# Designing a nanobody against a GNAT acetyltransferase domain

The target is an acetyltransferase (GNAT) domain-containing protein from Pseudomonadota.

Target sequence: MTFNYLRPVLFGSTQASGSQTMLTVSRIKTLPDDIEVLSAPANLEGLRFVARLVDEFRSGSNTFSEPGEALFEVRVSGELVAIGGLNVDPYTSSRAVGRVRRTYVHPEHRSRGIGAALIEAIEKHAHGKFDLLRLRTESEAASRFYVRVGFSLVSGDPEVSHVKCLRHP

Starting nanobody, numbered sequentially along the chain: QVQLVESGGGLVQAGGSLRLSCAASRSTWLILAMGWYRQAPGKQRELVADISLSGSTTYADSVKGRFTIARDNAKNTAYLQMNSLKPEDTAVYYCNAFLYNPVLKHLWGQGTQVTVSS

Every structure and binding outcome below is a prediction from modeling, not a measurement.

## Variant 1

The binder substitutions D50->S + L53->I + Y100->H are predicted to be deleterious relative to the starting design, which remains the parent. They remove a negative charge and reshape a hydrophobic side chain in CDR2, and shrink an aromatic ring in CDR3. Neither design is placed reliably on the target, so contacts cannot explain the loss.

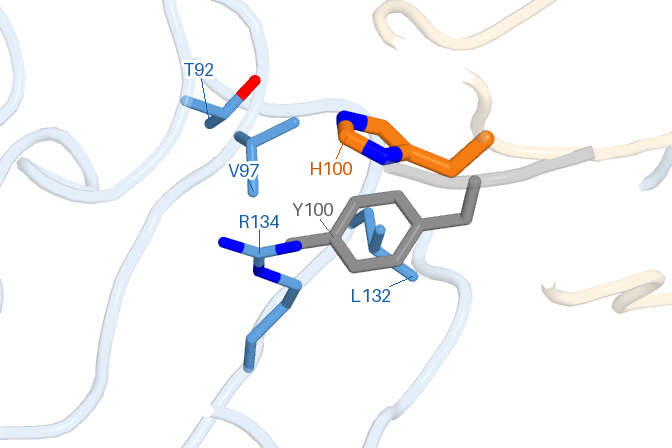
Y100->H near target T92, V97, L132 and R134, with the old binder laid onto the new pose; the old side chain is gray, the new one orange and target residues blue. The close-ups each come from a single predicted structure, whose polar contacts are dashed; the description keeps to bonds found in a majority of the models.

## Variant 2

L53->M + F98->V is predicted to be neutral. The model now places the binder well enough to show M53, in CDR2, resting against target S152, and V98, in CDR3, against target C165. These contacts bring no clear advantage, and the parent is unchanged.

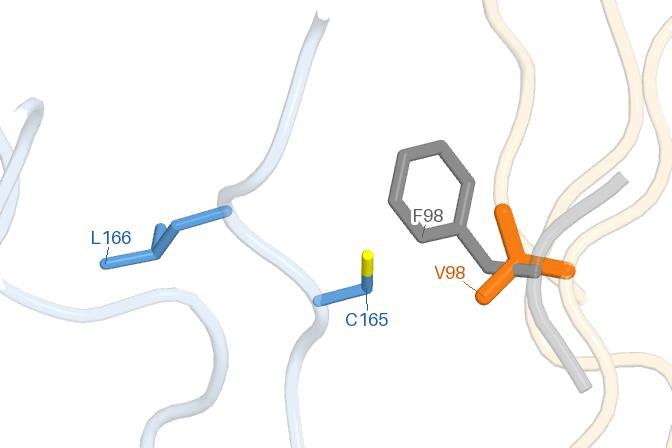
F98->V with target C165 and L166.

## Variant 3

L30->I + F98->N + L104->D is predicted to diminish binding. Alongside a conservative change in CDR1, two hydrophobic CDR3 side chains become polar or charged. Such groups are costly to bury without partners, but the binding mode is as uncertain as the parent's, leaving the cause open. The variant is discarded.

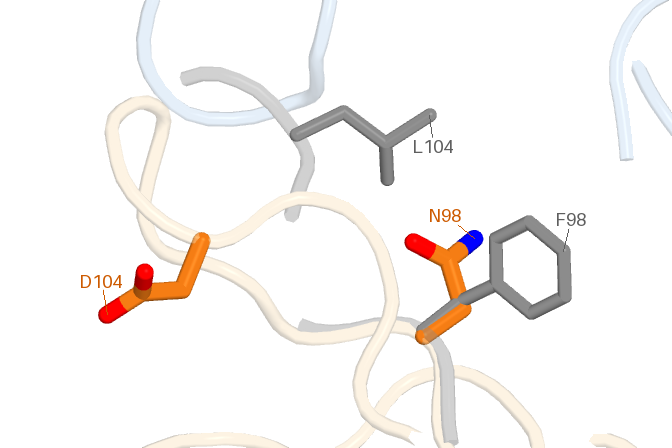
L104->D and F98->N, with the old binder laid onto the new pose and no target residue close enough to draw.

## Variant 4

S54->K + F98->L gives a predicted loss. CDR2 acquires a long, positively charged side chain, while CDR3 exchanges an aromatic ring for a smaller aliphatic group. There are no dependable contacts to compare, and neither substitution is kept.

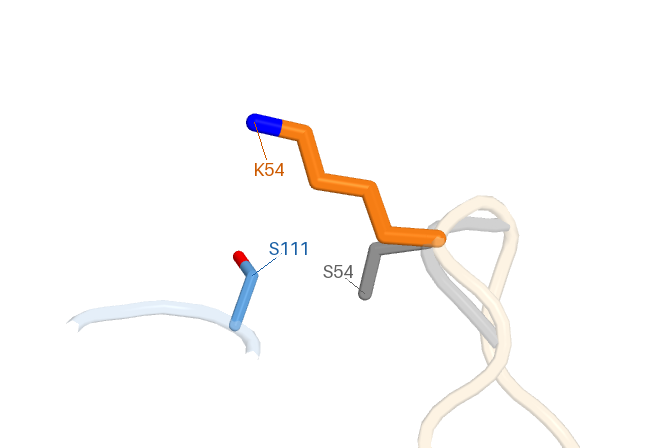
S54->K near target S111, with the old binder laid onto the new pose.

## Variant 5

L32->P + L53->F is predicted to be deleterious. Proline restricts the CDR1 backbone, and phenylalanine adds bulk to CDR2. The binder's position on the target stays unresolved, so neither can be singled out, and the starting design remains the parent.

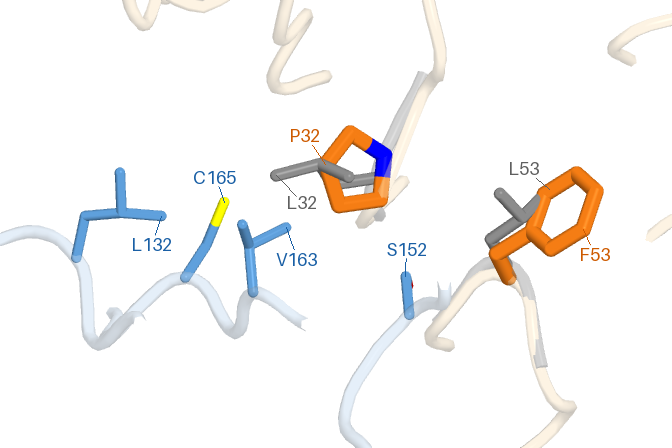
L32->P and L53->F with target L132, S152, V163 and C165.

## Variant 6

S52->M + T58->K is predicted to boost binding greatly. Where the parent has no well-defined binding mode, this variant docks with both new CDR2 side chains against target R167.

Methionine and lysine reach farther than serine and threonine, and their flexible chains can lie along the nonpolar part of an arginine. Since lysine and arginine are both positive, added contact surface is a likelier explanation than charge. The pair shares the credit, and this variant becomes the parent.

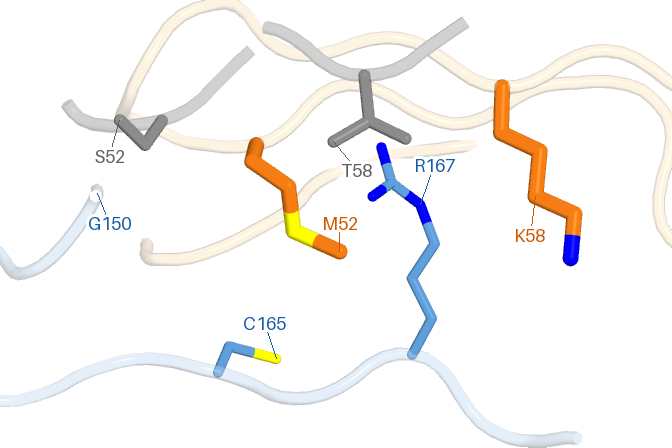
S52->M and T58->K with target G150, C165 and R167.

## Variant 7

T57->I + L104->P + H106->T is predicted to be beneficial. In CDR3, L104 touches target L132, whereas P104 meets both L132 and V97, a hydrophobic pair suited to its compact ring. Position 57, in CDR2, gives up a faint contact with target R167, and position 106, in CDR3, has no consistent partner before or after.

The surrounding interface also shifts. Binder A33 now lies against target R167, while L47 contacts target H168 and D50 hydrogen-bonds to it. Binder S56 and K58 let go of R167. The gain may reflect this reseating as much as the proline, and all three substitutions are carried forward.

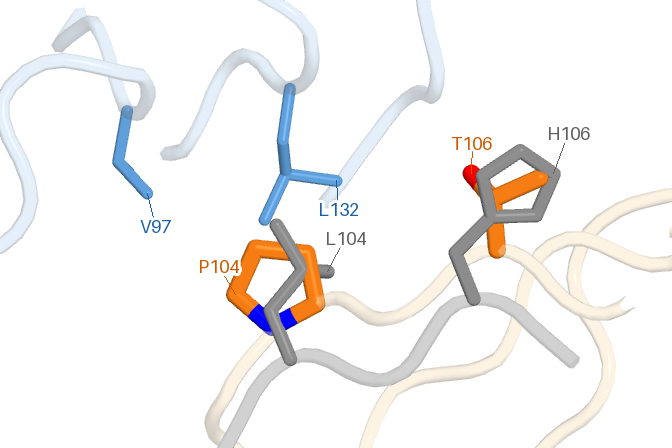
L104->P and H106->T with target V97 and L132.

## Variant 8

N96->D + P102->G, both in CDR3, brings a predicted gain. The hydrogen bond from binder N96 to target R167 becomes a salt bridge, since aspartate offers a negative charge in nearly the same shape. Position 102 only grazes target R134, as either proline or glycine.

Binder Y37, in the framework, gains hydrogen bonds to target R167 and H168, while D50 loses its hydrogen bond to H168 and M52 leaves R167. The salt bridge is a plausible source of the gain, although glycine's flexibility may also contribute. This variant is the new parent.

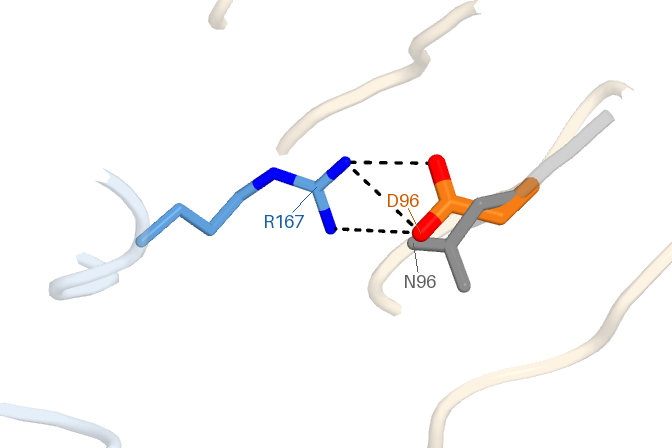
N96->D with target R167.

## Variant 9

M34->Y + G35->Y + P104->F is predicted to be strongly deleterious. In CDR1, Y34 loses methionine's marginal contact with target R167. Y35 does more than glycine, lying against target R167 and P169 and hydrogen-bonding to the R167 backbone. In CDR3, F104 reaches target L132 as well as V97.

However, binder Y37 loses both hydrogen bonds and A33 parts from R167, even as D50 and M52 pick up contacts with target H168. The added bulk probably disturbs the arrangement around the arginine. The parent is retained.

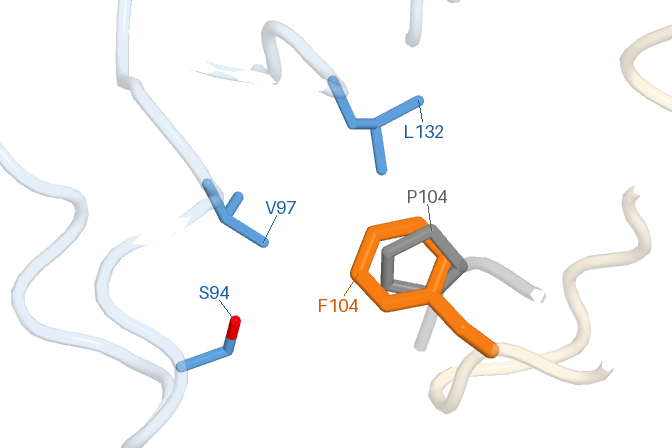
P104->F with target S94, V97 and L132.

## Variant 10

D50->Q + F98->L + G102->D causes a large predicted loss. In the parent, binder D50 forms a second salt bridge with target R167 and touches H168, while F98 spans target D131, L132, C165 and R167. Glutamine lacks the charge, leucine offers less surface, and D102 adds a charge where glycine only skims target R134. Any of these could explain why the variant no longer docks convincingly, and it is dropped.

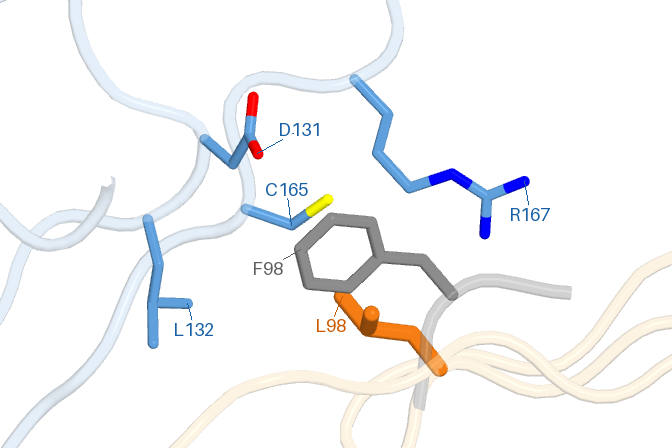
F98->L with target D131, L132, C165 and R167.

## Variant 11

L32->F + D50->I is predicted to diminish binding sharply. Binder L32 sits against V163 and C165 on a target strand, where a rigid ring may fit less well. Isoleucine at 50 cannot form the salt bridge to target R167. The model finds no reliable placement for this variant, the two effects cannot be separated, and the parent stands.

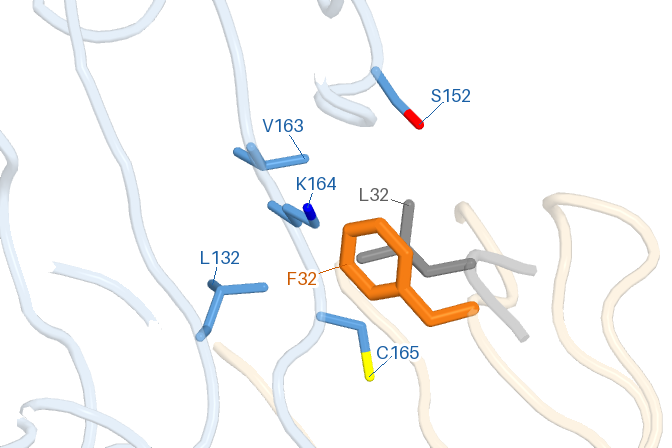
L32->F with target L132, S152, V163, K164 and C165.

## Variant 12

G35->S + S54->G is predicted to be strongly deleterious. Binder S35 hydrogen-bonds to target R167, which glycine only brushes, but Y37 loses its hydrogen bonds to R167 and H168 along with its packing against H168. In CDR2, the contact of S54 with target G150 gives way to a slight one between G54 and target S152.

As in variant 9, a side chain at 35 coincides with Y37 losing its bonds, suggesting that glycine leaves needed room. Neither substitution is kept.

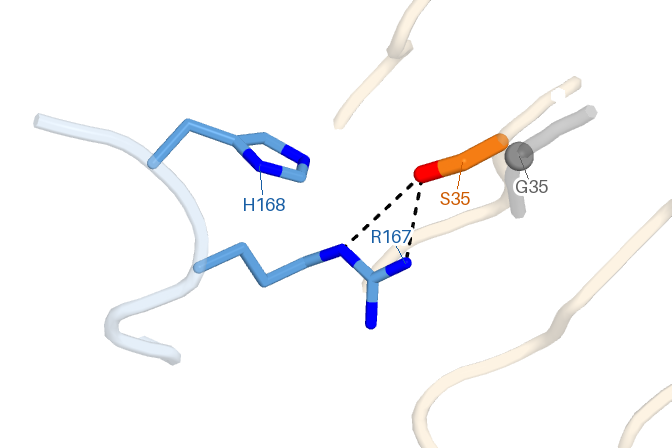
G35->S with target R167 and H168.

## Variant 13

For L32->D + L53->I, the predicted loss is large, and the binding mode becomes uncertain. Binder L53 has only a glancing contact with target S152, so the more likely cause is D32, which replaces leucine's nonpolar contact with target V163 and C165 with a charged group. The parent is unchanged.

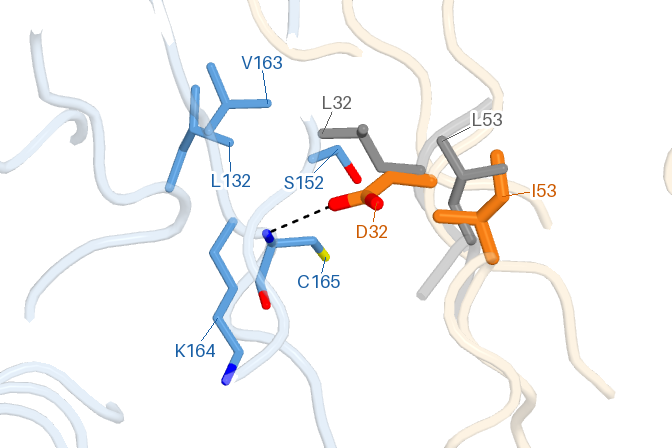
L32->D and L53->I with target L132, S152, V163, K164 and C165.

## Variant 14

A33->I + F98->G is predicted to diminish binding severely. Without its ring, binder position 98 keeps only a trace of contact with target C165 and none with D131, L132 or R167. In CDR1, I33 meets C165, whereas alanine meets R167.

Binder Y37 loses both hydrogen bonds and L47 leaves target H168. New contacts from binder K58 to R167, and from T106 and W108 to H168, apparently cannot compensate. The variant is set aside.

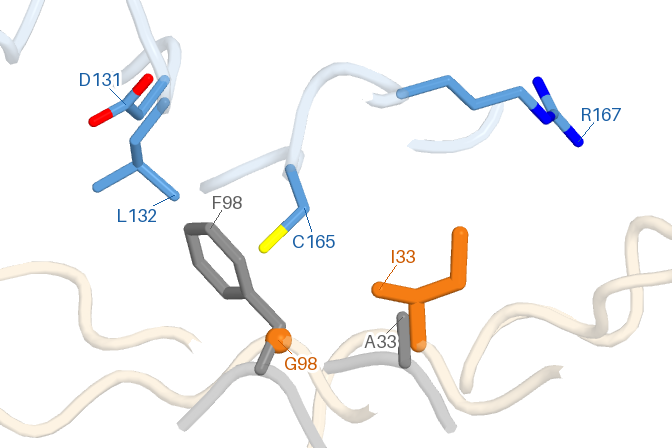
F98->G and A33->I with target D131, L132, C165 and R167.

## Variant 15

G35->E + K58->E + D96->S is predicted to be deleterious. Binder E58 forms a salt bridge with target R167, but gives up lysine's contact with H168 and its hydrogen bond to the P169 backbone. S96 loses the existing salt bridge, and E35 only skims H168.

Binder M52 and S56 return to R167, while A33 leaves it and Y37 loses both hydrogen bonds. The placement of acidic groups thus seems to matter more than their number. The parent is retained.

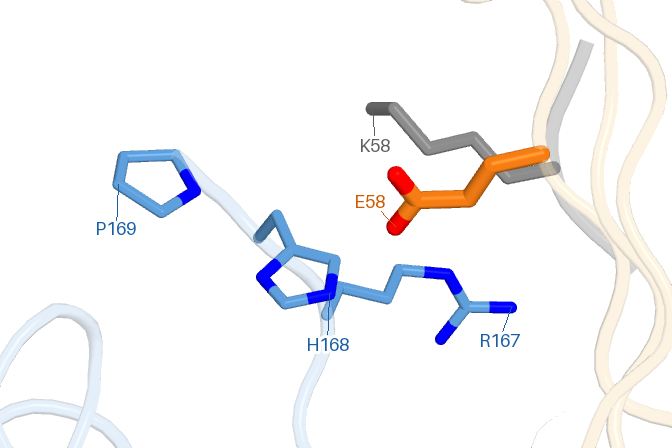
K58->E with target R167, H168 and P169.

## The resulting design

The best design is variant 8, which carries S52->M + T57->I + T58->K + N96->D + P102->G + L104->P + H106->T. It has a confidently modeled interface and is predicted to bind far better than the starting nanobody.

Final sequence: QVQLVESGGGLVQAGGSLRLSCAASRSTWLILAMGWYRQAPGKQRELVADIMLSGSIKYADSVKGRFTIARDNAKNTAYLQMNSLKPEDTAVYYCDAFLYNGVPKTLWGQGTQVTVSS

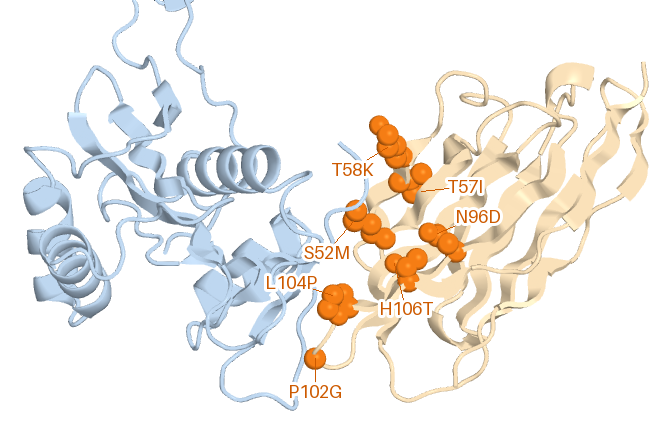
The final complex, with the target pale blue, the binder pale orange and side chains that differ from the start as orange spheres.

## What the target favors

The predictions favor a binder that surrounds target R167, with acidic side chains at 50 and 96, a hydrogen-bonding tyrosine at 37, and small residues at 33 and 35. Next to this, target H168 is held by binder Y37, L47, D50 and K58, whose long side chain also hydrogen-bonds to the backbone of target P169.

The neighboring target strands favor hydrophobic partners: binder L32 against V163 and C165, M52 against C165, an aromatic F98 across L132 and C165, and P104 against V97. Binder Y100 covers target L132 and V163 and hydrogen-bonds to R134, while S54 adds a small contact at target G150.

Because every variant combines substitutions, these preferences are inferences. Within that limit, the predictions argue against removing the charge at binder position 50 or 96, shrinking F98 in this interface, placing charge or extra bulk at 32, or adding a side chain at 35. A new bond to target R167 appears to be a poor trade when the existing network around it is lost.